Mutational analysis of a nanobody designed against ThiS

The surface covered by the nanobody on ThiS, a bacterial thiamine biosynthesis protein, comprised neighbouring strands and adjoining loops, where hydrophobic side chains lay among charged ones. All structures and effects described here were computed from models of the interface rather than measured.

Target sequence: MRLLLNGEERDVAGVVTIADLVTMLGLDARKVAVERNLEIAPRSSYADTALADGDRIEIVTFIGGG

Starting nanobody sequence: QVQLVESGGGLVQPGGSLRLSCAASGFTLSSYNNGWFRQDPGKEREFVAALLRVGGLTAYADSVKGRFTISRDNAKNTLYLQMNNPKPEDTAVYYCARGNPYLFSDSASTWNYWGQGTQVTVSS

Backbone model:
Amino acid sequence: MRLLLNGEERDVAGVVTIADLVTMLGLDARKVAVERNLEIAPRSSYADTALADGDRIEIVTFIGGG
Amino acid sequence: QVQLVESGGGLVQPGGSLRLSCAASGFTLSSYNNGWFRQDPGKEREFVAALLRVGGLTAYADSVKGRFTISRDNAKNTLYLQMNNPKPEDTAVYYCARGNPYLFSDSASTWNYWGQGTQVTVSS
């Protein structure tokens, strides 16, 4: 499927959910926030939120902090 | 050119309130992470609050959580910090800053553009 990820088109294979996308990108789900189609996705819903072709996904990565 | 100009600082009594403003020019605030930091003389800038591009999420330093509120007026391209129930420990120069929209850190070194600062003094 094709996604609009952080402003760029990306072809992602074998990705079904937000959780799959986060894993495929090598990111830690505890250290990100995800907005799908202009709505924030609760972290508890990542495994249950299916992605669709053409979805707009924005991810911010949290770094630093102690 | 990118500019951030803070205003609204001054003397405030404990238990009062004060609202800081940060007027942005040369860019659209809503396209970036927006932040407030503060600094005592001789110390590093300390994170206060952020308003993130992704989801419009907010983050606060523990020392101000529940007392300060970050907000933005997109029509005026202006960021705000509402300071309720200020304490003498909140006395500092307050800076607004712009950060990368896809990376959030409470470390000042990850923020790229800064205002000149506005002094807030909370009387003891």

Residues were numbered sequentially along each chain, without an antibody scheme. The binder approached the target through its CDR2 and CDR3 loops, and each step mutated the best design so far, termed the template.

Step 1 introduced N100D at a CDR3 asparagine that had no persistent contact with the target. In the prediction, N100D appeared strongly detrimental to binding, and the template was retained. No reliable bound arrangement emerged. The contacts did not explain this, although the new charge may have disturbed the loop.

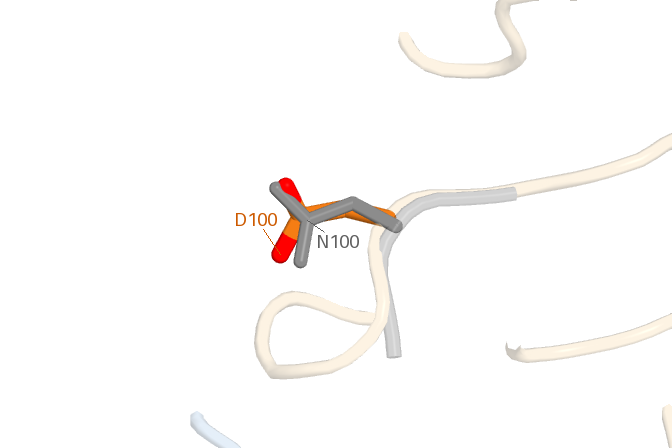
N100D, with the old side chain gray and the new one orange; target residues, blue in close-ups, were too distant to draw. In every panel, a dashed line is a polar contact in that particular model; the description keeps to bonds found in a majority of the models.

Step 2 made Y102K/D106T in CDR3. Tyr102 had rested against target Asn6, hydrogen-bonded to Glu58 and paired its backbone with Thr61, while Asp106 only grazed target Gly65. With these mutations, the binder was predicted to hold the target less firmly. Its placement was uncertain, possibly because a flexible lysine substituted poorly for the ring.

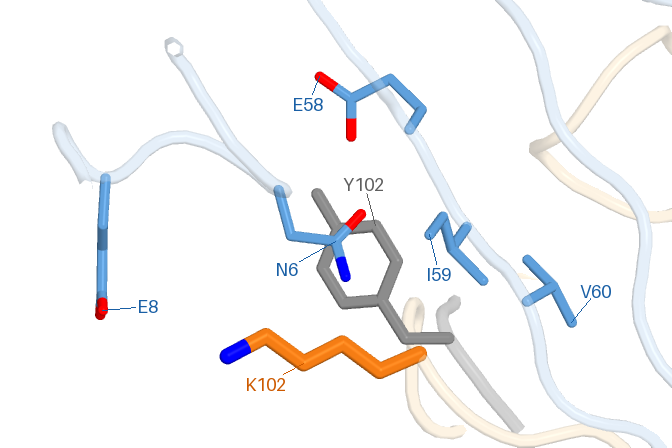
Y102K beside target Asn6, Glu58 and Val60.

In step 3, V54P/Y102M replaced the same tyrosine together with CDR2 Val54, which lay against target Ala33, Glu58 and Val60. Next to the template, the variant was modelled as binding far worse, and it lacked a dependable orientation. Proline may have distorted CDR2, and methionine could not supply the tyrosine's hydroxyl, but the effects were not separable.

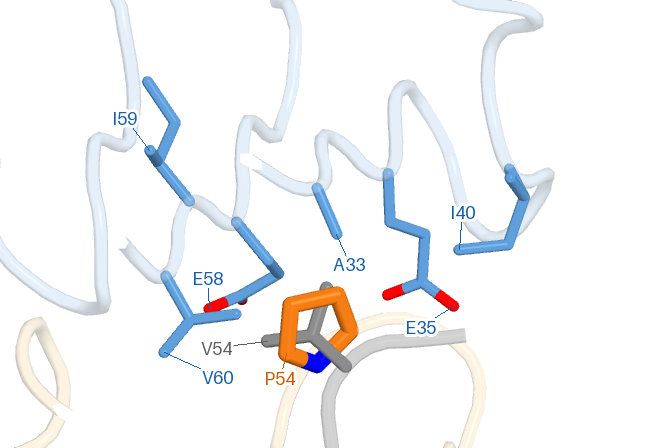
V54P among target Ala33, Glu58 and Val60.

Step 4 tested P101R/Y102W, altering a CDR3 proline that skimmed target Val60 and the tyrosine bonded to target Glu58. The computed verdict was a probable impairment. Arg101 formed a salt bridge with target Glu58 and a hydrogen bond to the Asn6 backbone, while Trp102 met target Leu5 and Asn6 and kept the backbone pairing. These gains, and others in CDR2, perhaps failed to offset the lost tyrosine hydrogen bond.

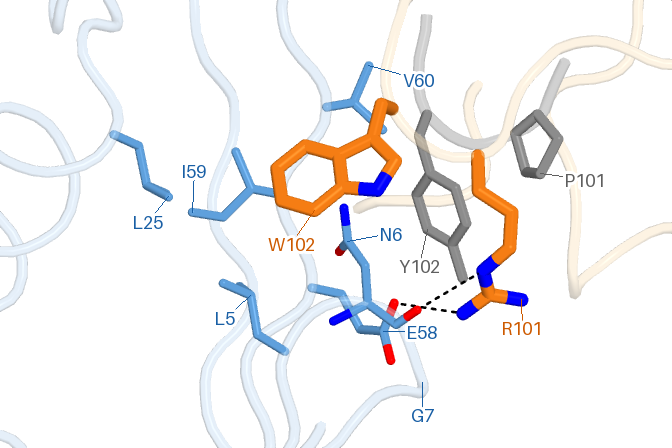
P101R/Y102W near target Leu5, Asn6 and Glu58.

Step 5, L57W/L103A, changed CDR2 Leu57, which touched target Ile40, and CDR3 Leu103, which touched target Thr61 and Ile63. The variant was expected to lose much of its affinity and could not be placed reliably. Crowding by tryptophan, reduced packing by alanine, or both may have been responsible.

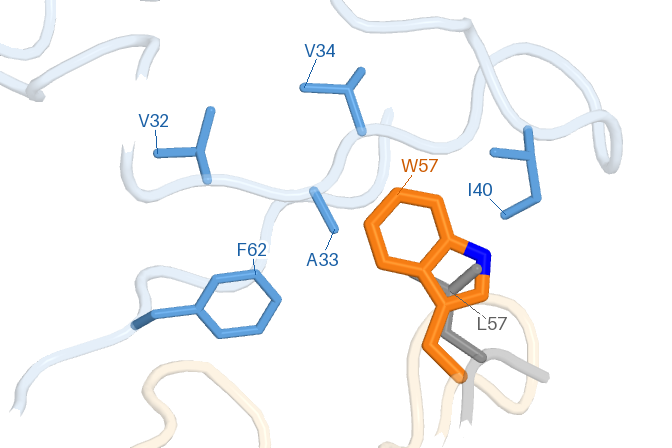
L57W beside target Ala33, Ile40 and Phe62.

In step 6, L103E/S107D put acidic groups in place of that CDR3 leucine and of Ser107, which had no regular target partner. The pair was best regarded as a predicted downgrade to binding. Glu103 still reached target Ile63 but no longer Thr61, although CDR2 gained contacts. A carboxylate plausibly suited the nonpolar isoleucine poorly.

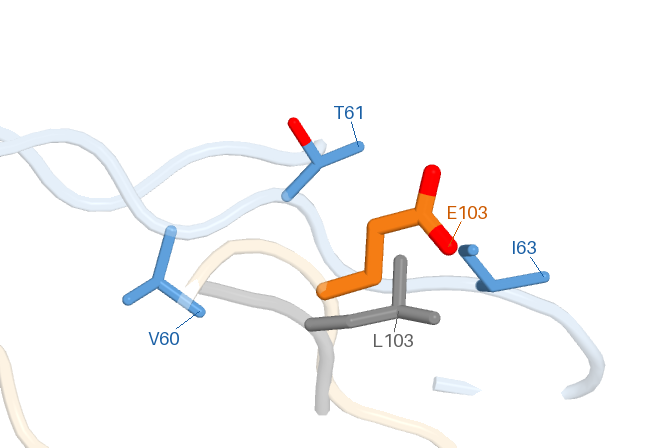
L103E near target Val60, Thr61 and Ile63.

Step 7, Y102F/F104N, removed the hydroxyl that bonded to target Glu58 and replaced CDR3 Phe104, which lay against target Phe62 and paired its backbone with Thr61 and Ile63. The combination appeared severely detrimental to modelled binding. No trustworthy complex resulted, possibly because a small polar amide could not cover the target's aromatic ring.

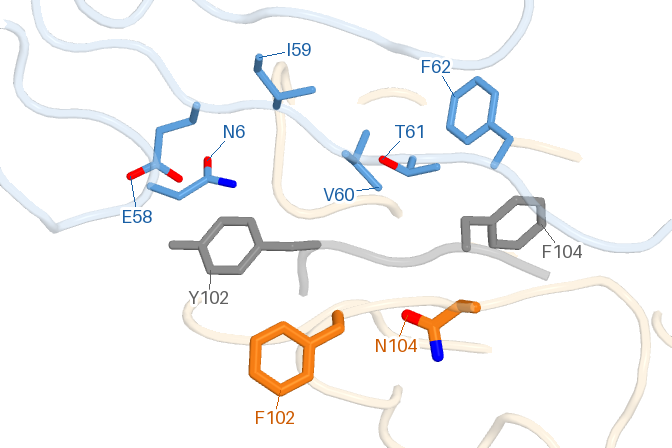
Y102F/F104N overlaid on the template's pose, with target Asn6, Glu58, Thr61 and Phe62.

Step 8, Y102F/S105T, combined the same hydroxyl removal with a change at CDR3 Ser105, which contacted target Ile63. With this pair, the binder was predicted to hold the target far less firmly, and its position was unresolved. The branched threonine may have strained the loop, compounding the loss of a hydrogen bond.

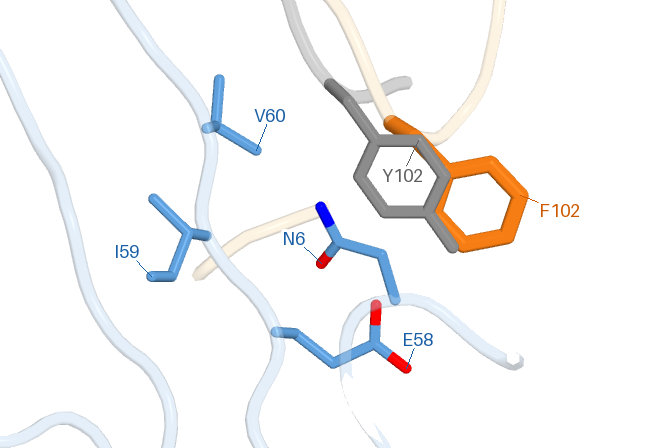
Y102F beside target Asn6, Glu58 and Val60.

Step 9 made T58I, still on the starting design, at a CDR2 threonine without lasting target contact. Next to the template, the variant was computed to bind better, and it became the new template. Ile58 did not engage the target either, so the contacts left the gain unexplained.

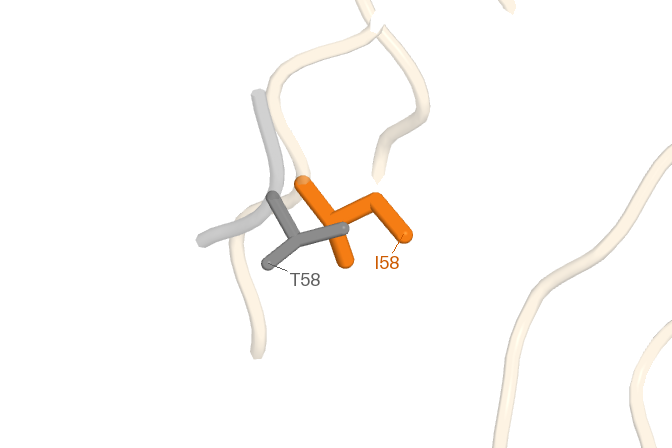
T58I, with no target residue near enough to be drawn.

In step 10, V54S/Y102K replaced the valine lying on target Glu58 and Val60 and the tyrosine engaging target Asn6, Glu58 and Thr61. The prediction indicated a probable impairment, and a large one. The variant had no well-defined bound position, which suggested that these polar replacements could not reproduce the packing around target Glu58.

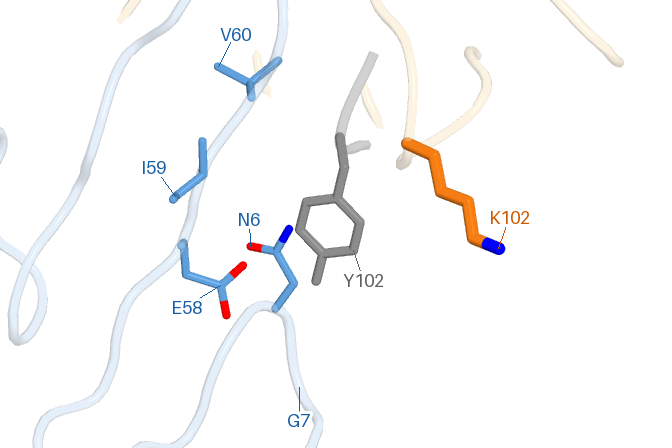
Y102K overlaid on the template's pose, with target Asn6, Glu58 and Val60.

Step 11 introduced L57I/T110Y. Leu57 had touched target Ile40, whereas CDR3 Thr110 had no consistent partner. The variant was expected to gain affinity, and both mutations were carried forward. Ile57 preserved the contact with target Ile40, and Tyr110 reached target Ile63. The larger ring may have buried more hydrophobic surface, although neither mutation was tested alone.

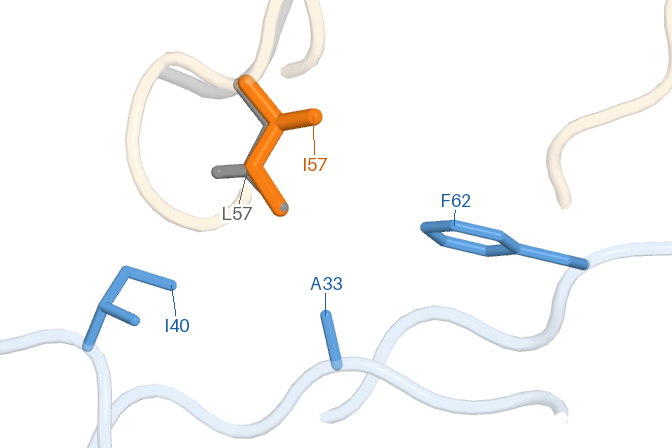
L57I near target Ala33, Ile40 and Phe62.

Step 12 tested F104L, exchanging the ring that lay on target Phe62 for an aliphatic side chain. This amounted to a major downgrade in predicted binding. The binder could no longer be positioned with confidence, which implied that hydrophobicity alone was insufficient and that the size or flat face of phenylalanine mattered.

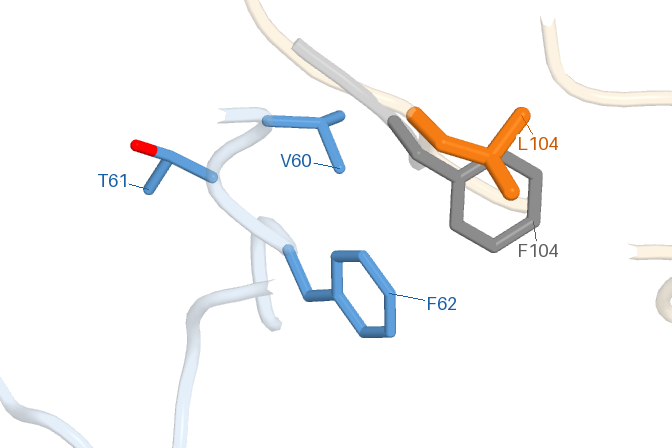
F104L overlaid on the template's pose, with target Val60, Thr61 and Phe62.

Step 13 made R53K/L103T. CDR2 Arg53 had formed a salt bridge with target Glu58 while close to the similarly charged target Arg56, and Leu103 had touched target Ile63. The pair appeared beneficial to modelled binding and entered the template. Lys53 and Thr103 kept the same neighbours, so the contacts offered no explanation and neither mutation could be credited individually.

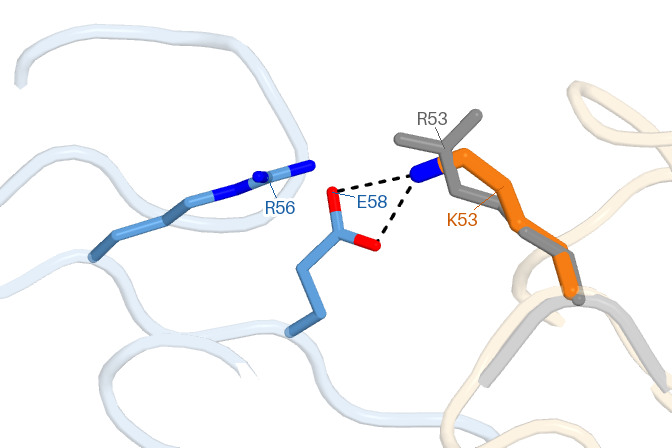
R53K beside target Arg56 and Glu58.

In step 14, L52G removed a CDR2 side chain that rested on target Phe62. With L52G, the binder was predicted to hold the target much less firmly. No credible pose was obtained. Glycine probably left the target ring less covered and may also have loosened the loop.

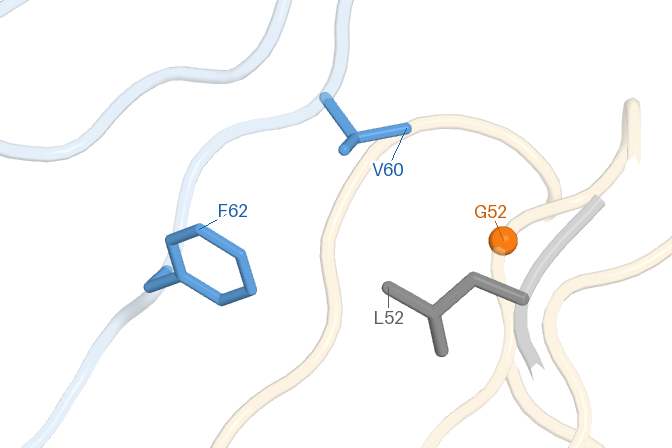
L52G near target Val60 and Phe62.

Step 15, V54R/Y110Q, changed the valine against target Glu58 and Val60 and the tyrosine against target Ile63. Relative to the template, the variant was computed to bind far worse, with no settled orientation. Arginine may have been too long for the valine's site despite the nearby acid, and glutamine may have sacrificed hydrophobic packing.

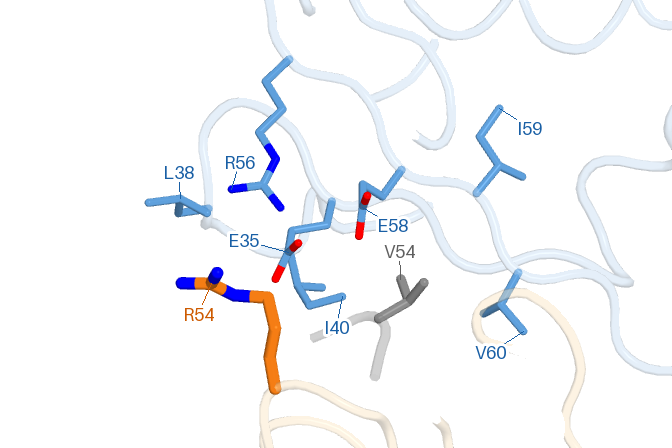
V54R overlaid on the template's pose, with target Glu35, Arg56, Glu58 and Val60.

Step 16, Y102F/Y110I, replaced the tyrosines that hydrogen-bonded to target Glu58 and leaned on target Ile63, respectively. The models pointed to a probable impairment. Phe102 retained the packing and backbone pairing but lacked the side-chain hydrogen bond, Ile110 made no sustained contact, and binder Ile57 parted from target Ile40. Any of these losses could have contributed.

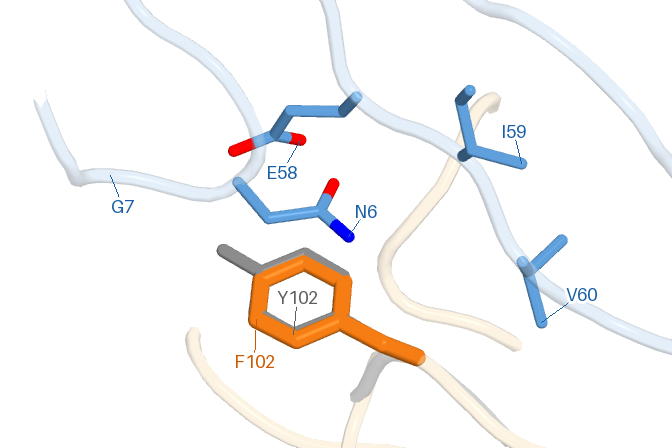
Y102F among target Asn6, Gly7 and Glu58.

Step 17 tested Y102Q alone, at the tyrosine that lay against target Asn6 and Glu58. The variant was expected to lose affinity. Gln102 still met target Asn6 and paired with the Thr61 backbone, but neither touched nor bonded to Glu58, and binder Ile57 again left target Ile40. The rigid ring seemed to position a polar group in a way that glutamine could not.

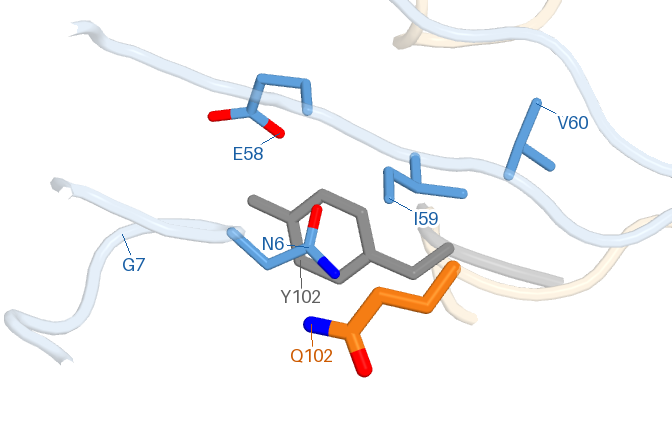
Y102Q beside target Asn6, Glu58 and Val60.

In step 18, Y102S/F104M replaced the aromatic residues facing target Asn6, Glu58 and Phe62. The change was best read as a large downgrade in predicted binding. Ser102 kept only its backbone pairing, while Met104 preserved the phenylalanine's contacts. Binder Val54 and Ser105 gained contacts with target Ala33 and Ile63, respectively, but Ile57 lost target Ile40. Backbone pairing apparently could not compensate for the missing rings.

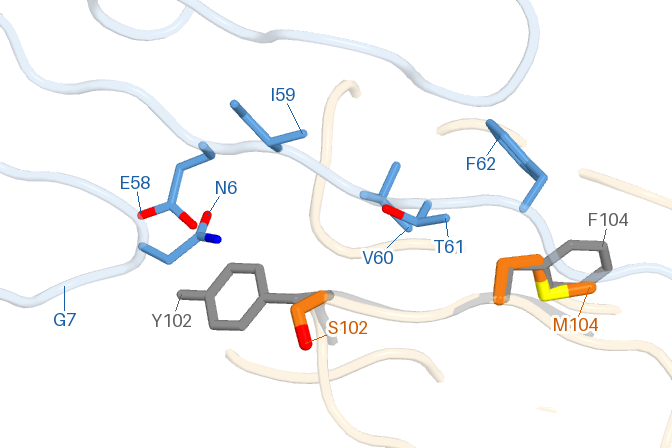
Y102S/F104M near target Asn6, Glu58, Thr61 and Phe62.

The best design overall carried R53K/L57I/T58I/L103T/T110Y. It was predicted to bind far better than the starting nanobody, through a confidently modelled interface.

Final sequence: QVQLVESGGGLVQPGGSLRLSCAASGFTLSSYNNGWFRQDPGKEREFVAALLKVGGIIAYADSVKGRFTISRDNAKNTLYLQMNNPKPEDTAVYYCARGNPYTFSDSASYWNYWGQGTQVTVSS

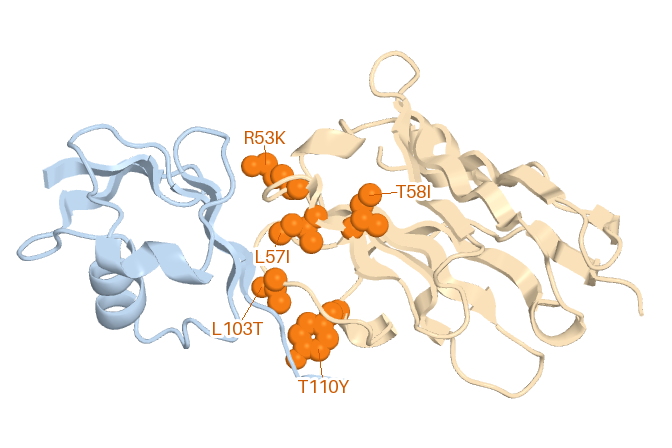
The final complex, with the target pale blue, the binder pale orange and the side chains that differ from the start as orange spheres.

Taken together, the predictions favoured a CDR3 that paired its backbone with target Thr61 and Ile63 and presented aromatic side chains at positions 102 and 104. Tyr102 supplied both packing and a hydrogen bond to target Glu58, while Phe104 and CDR2 Leu52 covered target Phe62. Single mutations supported the importance of each. The favoured CDR2 also had a positive charge at position 53 facing target Glu58, a compact valine at 54 against target Val60, a Gly55 backbone bond to target Glu35, and an aliphatic residue at 57 against target Ile40. Isoleucine at binder position 58 helped without steady contact, whereas Thr103 and Tyr110, both on target Ile63, were favoured only within paired mutations.

The predictions disfavoured removing the Leu52 side chain, replacing Tyr102 or Phe104, and placing aspartate at binder position 100. Less certainly, because other mutations accompanied them, they also disfavoured proline, serine or arginine at 54, tryptophan at 57, and alanine or glutamate at 103.